# Binder mutations at the surface of an NYN domain-containing protein

The target was an NYN domain-containing protein.

Target sequence: MSVFDRVRSRLESSPETSPESPPTVGLFVDGPNVLREEFDVDLDDVRDAALEYGRVGITRLYLDEHATPGLIQAAEARGYEVVITSGDVDVKLAVDATAFTATDPVDVLVVVSRDTDFKPVLEHAGAAGIRTVAIAPGSHGRSDALRNAADEGVTLSE

Starting minibinder sequence: MNESEEIRQEMYDFIKRKAKKLLKQYLDTLRNDPGNYAELNEIKRIFREMFEPMMRLVLNEEQREEILKMKDKAFSQ

All structures were predicted, and each effect came from comparing computed interfaces rather than from measurement.

## The surface around target V91 and A94

The first mutant carried F14->Q in binder helix 1. In the starting design, which served as the initial reference, F14 rested against target A94 and D117. Predicted affinity was far lower, and the model could not place the mutant reliably. A flexible, polar glutamine was probably a poor substitute for a broad ring covering this partly nonpolar surface.

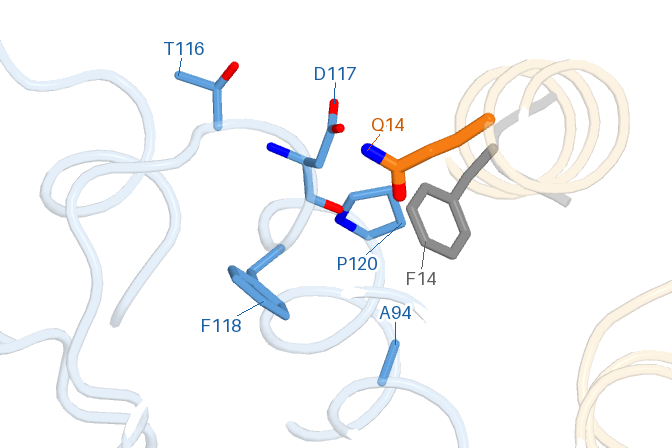
F14->Q is shown near target A94, D117 and P120, with the old side chain gray, the new one orange and target residues blue. These views use one predicted model apiece and draw its polar contacts as dashes; only those that persist from model to model count as bonds in the text.

M50->E changed a helix 2 methionine that lay against target V91 and K92. The mutation was predicted to be beneficial, and this mutant became the reference. E50 touched K92 but no longer V91, while binder L57 gained contact with target T98. An acidic side chain may have suited the neighboring lysine, although no salt bridge appeared.

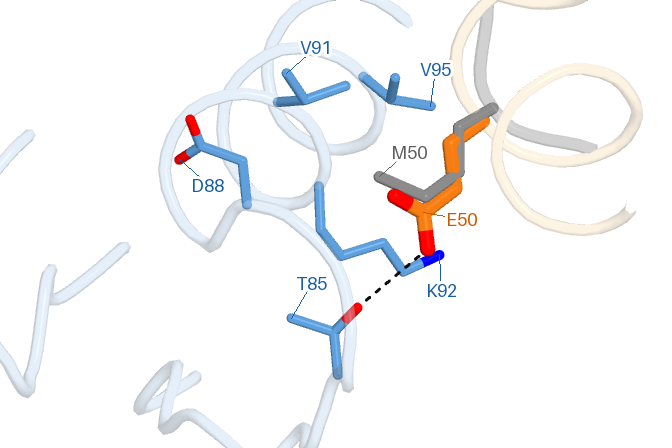
M50->E is shown with target V91, K92 and V95.

L57->Y replaced the helix 2 leucine that now touched target T98. Predicted affinity was lower, so leucine stayed. The tyrosine lay against target A99 and T103 instead, suggesting that the longer ring could not settle where leucine had fitted.

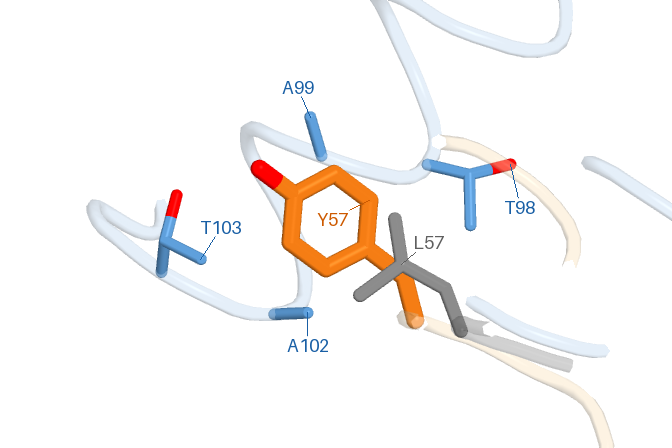
L57->Y appears beside target T98, A99 and T103.

## The acidic patch around target D117 and its surroundings

R17->Y + E42->K + L57->V altered both contacting helices. Binder R17 had formed a salt bridge with target D117, E42 had hydrogen-bonded to target S86, and L57 had touched target T98. The combination was predicted to be severely damaging. No dependable binding pose emerged. Disturbing separate polar contacts at once may have been costly, but no single mutation could be blamed.

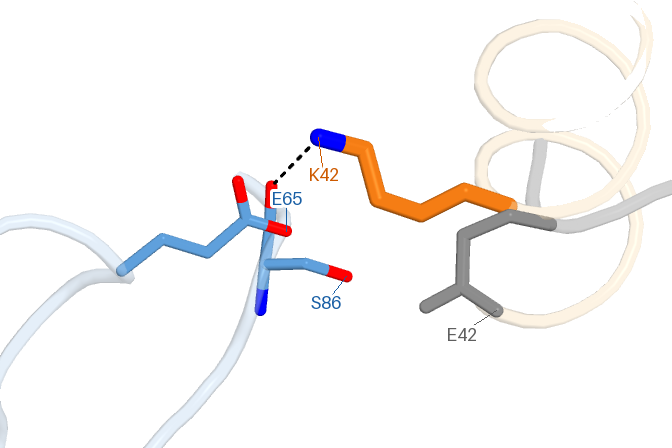
The E42->K mutation is shown near target E65 and S86.

R17->V changed only the helix 1 arginine paired with target D117. It was computed to be unfavorable and was not kept. Valine made no lasting contact with the target, presumably because a short, uncharged side chain could neither reach the aspartate nor attract it.

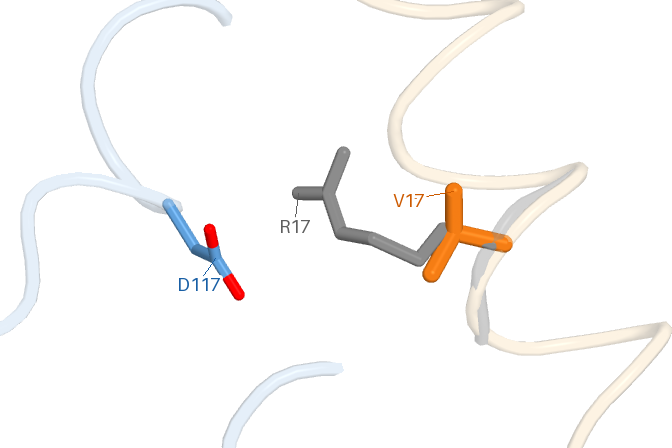
R17->V is drawn with target D117.

In K18->R + F51->I + M54->Y, the original binder K18 had formed salt bridges with target D88, D90 and D117. Both K18 and F51 had touched target V91, and M54 had covered target A94 and V95. By the model, this mutant was far less likely to bind. Its placement was uncertain. Arginine preserved the charge, so altered side-chain shapes were a plausible cause, though the individual effects remained unresolved.

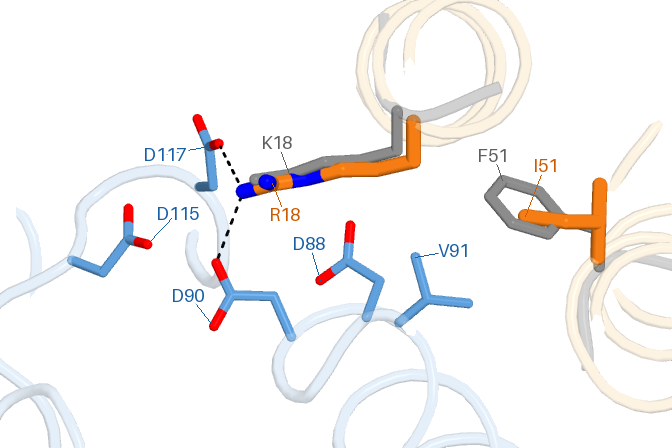
K18->R + F51->I are shown among target D88, D90, V91 and D117.

E10->F replaced a helix 1 glutamate that touched target P120 and sat near the similarly charged target E123. The mutation was predicted to be strongly deleterious. Without a trustworthy pose, contacts could not explain the loss. Any relief of charge repulsion may have been outweighed by the difficulty of accommodating a rigid ring.

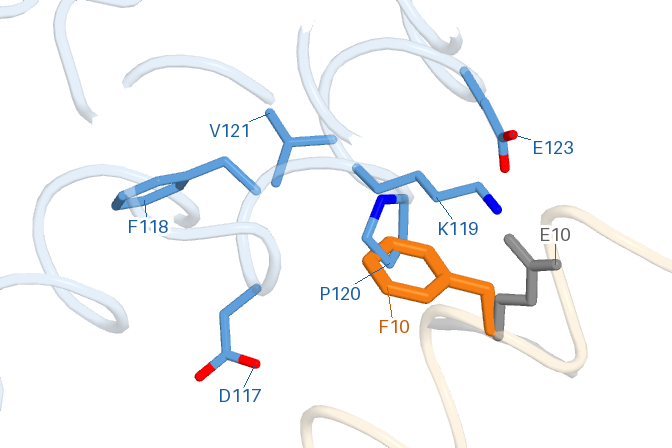
E10->F is laid onto the reference pose near target K119, P120 and E123.

F14->V + K18->Y + V58->E involved the binder ring lying on target D90, A94 and D117, the lysine paired with the target aspartates, and a helix 2 valine touching target H124. Predicted affinity was much lower. The model found no convincing arrangement for the complex. Losses of nonpolar coverage and complementary charge could both have contributed.

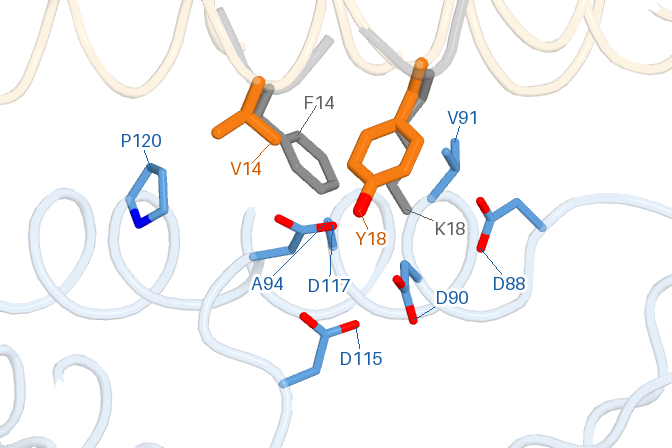
F14->V + K18->Y are overlaid on the reference pose beside target D88, D90, A94 and D117.

R17->H + E42->K + F51->Y changed the binder partners of target D117, S86 and V91, respectively. This set was computed to be highly unfavorable. H17 had no persistent partner, K42 touched S86 and formed a salt bridge with target E65, and Y51 stayed on V91. Contact with target T98 passed from binder L57 to V58. The new ion pair apparently could not offset the other changes, which included losing the S86 hydrogen bond and the R17 salt bridge.

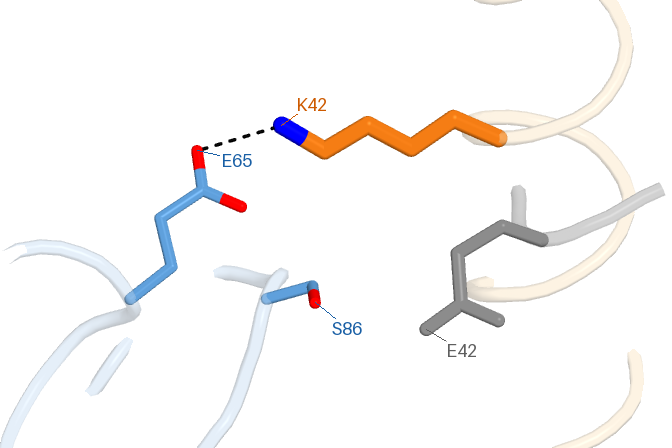
E42->K from this mutant appears with target E65 and S86.

K18->Y was then made alone, replacing the lysine that lay against target V91 and paired with D88, D90 and D117. Predicted affinity fell far below that of the reference. The mutant could not be positioned with confidence. The clustered aspartates probably needed a positive partner, which a neutral aromatic ring could not supply.

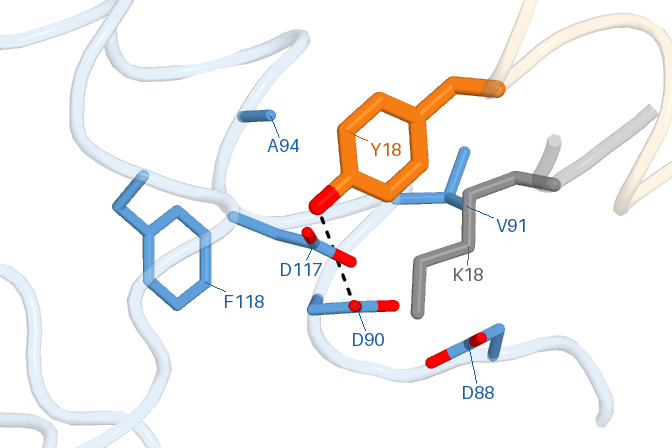
K18->Y is shown among target D88, D90, V91 and D117.

R17->E + E50->D + L57->K altered the binder residues contacting target D117, K92 and T98, respectively. The mutant was predicted to be much less likely to bind, leaving the M50->E design as the reference. E17 lacked a stable contact, K57 touched target T103, and D50 formed a salt bridge with K92 but also approached the negative target D96. The whole pose shifted, moving binder I7 from target E123 and H124 to A127, and bringing binder F14 onto target P120 and V121. Reversing the charge near D117 may have encouraged this shift, though that mutation was never isolated.

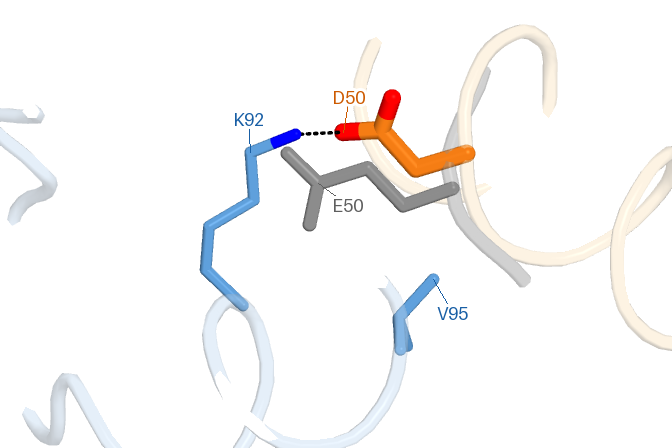
E50->D is shown near target K92 and V95, with the reference binder laid onto the new pose.

## The target S86 loop and the helix bearing T98

Q25->R changed a helix 1 glutamine that had no consistent contact with the target. Predicted affinity was higher, and R25 joined E50 in the reference. The arginine donated a hydrogen bond to the backbone of target S86. Its greater length probably let it reach a loop that glutamine could not hold.

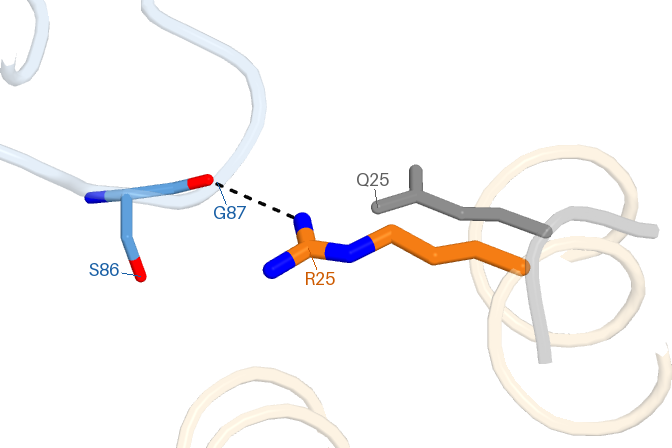
Q25->R appears beside target S86 and G87.

V58->I enlarged the helix 2 valine resting on target H124. The mutation was predicted to be deleterious and was dropped. Isoleucine touched target T98 as well as H124, but binder M11 lost its own contact with H124. The extra carbon may have gained surface at the expense of a neighbor's fit.

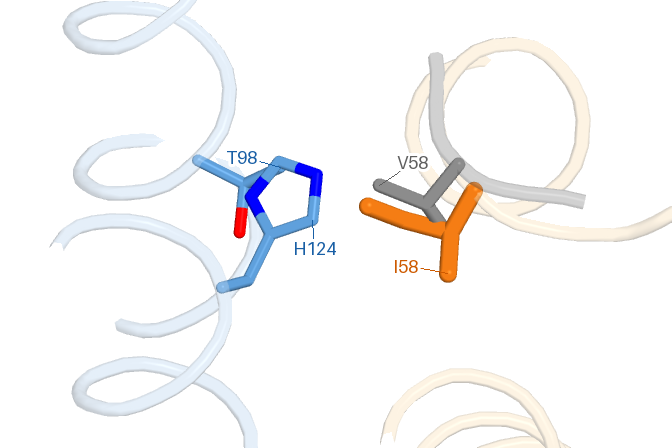
V58->I is drawn with target T98 and H124.

I46->N replaced a helix 2 isoleucine that only grazed target S86 and G87. It was computed to be very unfavorable. Asparagine just brushed target T85. Although binder E50 gained a salt bridge with target K92, binder E42 lost its hydrogen bond to S86, and M54 and L57 lost contact with target A94 and T98, respectively. These scattered losses suggested that isoleucine helped seat the helix despite making little direct contact.

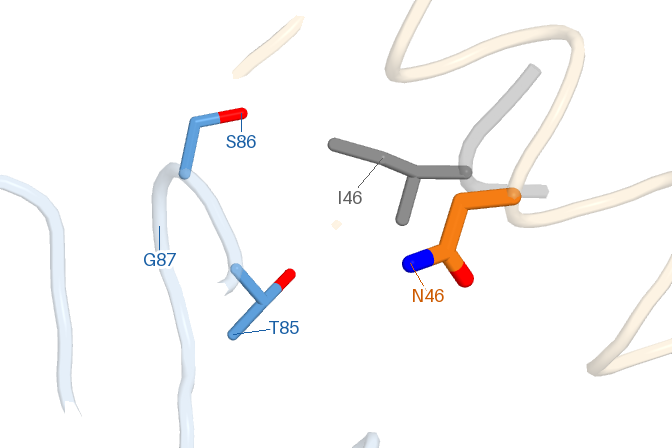
I46->N is shown alongside target T85, S86 and G87.

M54->L exchanged the helix 2 methionine lying over target A94 and V95 for a branched residue. The mutation was predicted to be advantageous and entered the reference. Leucine retained those contacts and also reached target T98. With fewer rotatable bonds, it may have fitted this nonpolar surface at a smaller cost in flexibility.

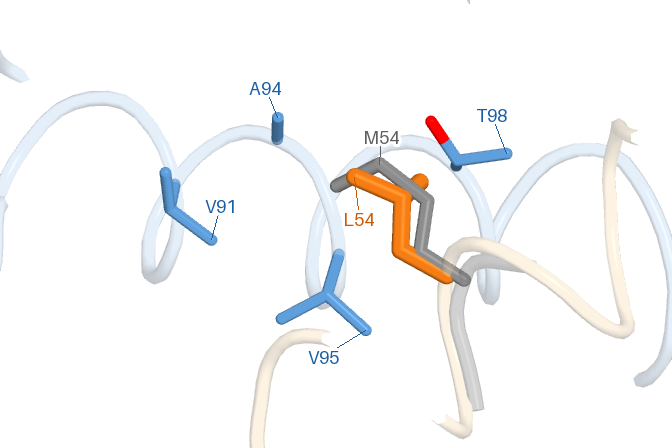
M54->L appears with target A94, V95 and T98.

## The target helix from P120 to H124

E6->R + M11->F + E65->Q changed binder M11, which touched target P120, V121 and H124, along with binder glutamates in helices 1 and 3 that had no regular target partners. By the model, this mutant was more likely to bind, and it became the reference. R6 formed a salt bridge with target E123, F11 kept the methionine's partners, and Q65 remained unengaged. Binder L54 lost contact with target T98. The new charge pair and the aromatic packing were both plausible contributors, but their shares could not be separated.

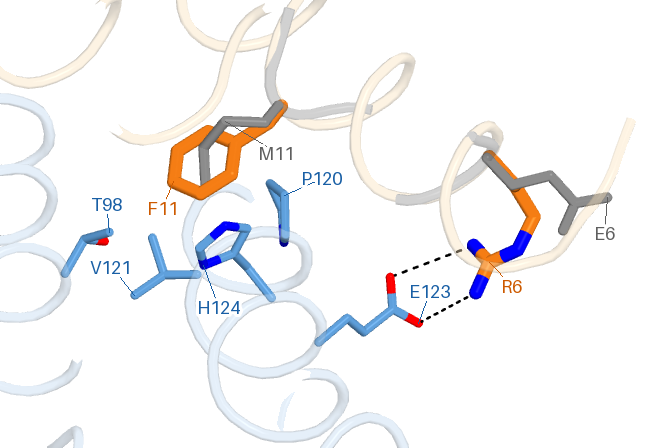
E6->R + M11->F are shown near target P120, V121, E123 and H124.

R6->K + I7->L + V58->F replaced the binder arginine paired with target E123, the isoleucine against E123 and H124, and the valine on H124. Together they were predicted to be highly damaging. K6 held no steady contact, L7 touched target P120 and E123, and F58 spanned target T98 and H124. Binder K21 gained a salt bridge with target D88, and binder P53 met target V95. However, binder F11, I46 and L57 lost target H124, G87 and A99, respectively. Crowding near H124 and the missing E123 salt bridge may each have played a part.

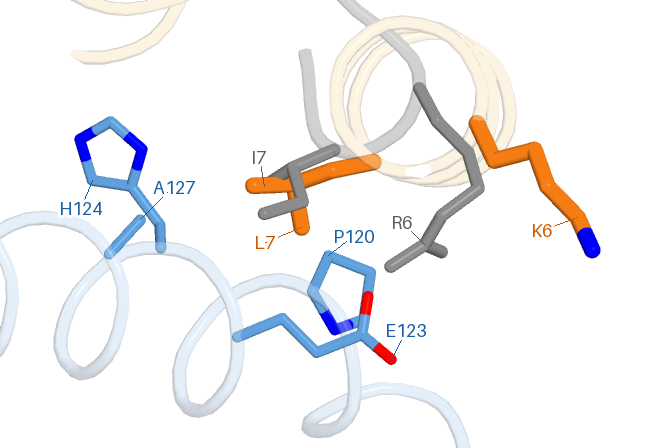
R6->K + I7->L are drawn beside target P120, E123 and H124.

F11->I reduced the helix 1 side chain covering target P120, V121 and H124. Predicted affinity was lower, so phenylalanine was retained. Isoleucine still touched P120 and H124 but missed V121. Both methionine and phenylalanine had contacted that valine, suggesting that reach mattered here in addition to nonpolar character.

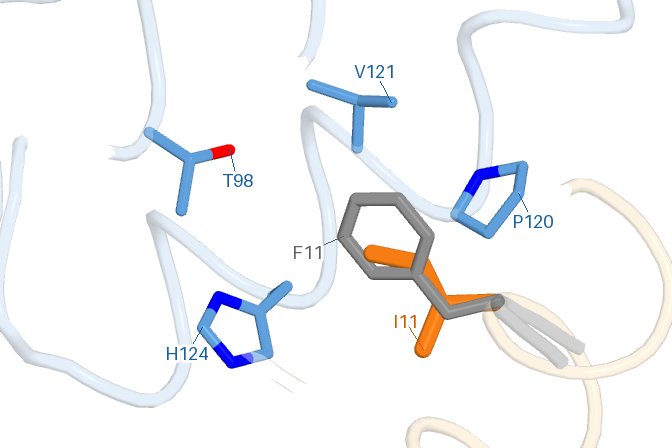
F11->I is shown with target P120, V121 and H124.

## The interface as a whole

The best design overall carried E6->R + M11->F + Q25->R + M50->E + M54->L + E65->Q. Its predicted affinity was far higher than that of the start, and its interface was modelled with confidence. In this complex, binder E50 also hydrogen-bonded to target T85.

Final sequence: MNESERIRQEFYDFIKRKAKKLLKRYLDTLRNDPGNYAELNEIKRIFREEFEPLMRLVLNEEQRQEILKMKDKAFSQ

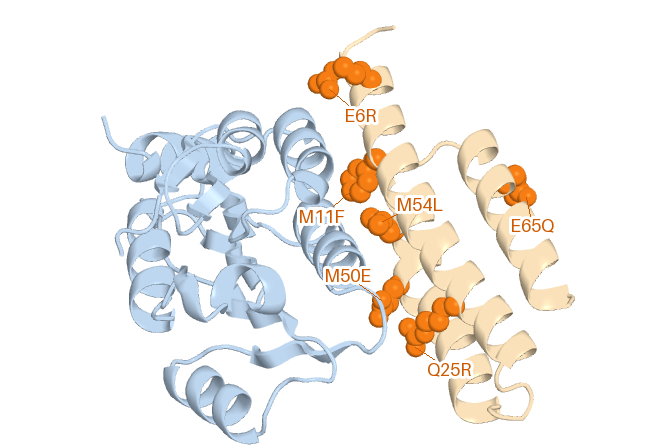
The final complex shows the target in pale blue and the binder in pale orange, with side chains that differ from the start as orange spheres.

The predictions favored a closely fitted nonpolar center. On binder helix 1, this meant an aromatic F14 over target V91 and A94, and a side chain at position 11 long enough to reach target V121, with I7 alongside on target H124. On helix 2, they favored leucines at 54 and 57 along the target helix from A94 to A99, a small V58 beside target H124, and a nonpolar I46 by target G87. Binder F51 covered target V91, although neither it nor I7 was varied alone.

Around that center, the model preferred complementary polar groups: K18 facing the target aspartate cluster, R17 reaching target D117, R25 reaching the target S86 backbone, and E50 beside target K92. Support for binder R6 opposite target E123, and for binder E42 at S86, came only from combined mutations.

The predictions argued against removing the positive charge at binder positions 17 or 18, putting polar amides at 14 or 46, and adding bulk at 10, 57 or 58. Extra contacts tended to be favored only when the existing interface stayed largely intact.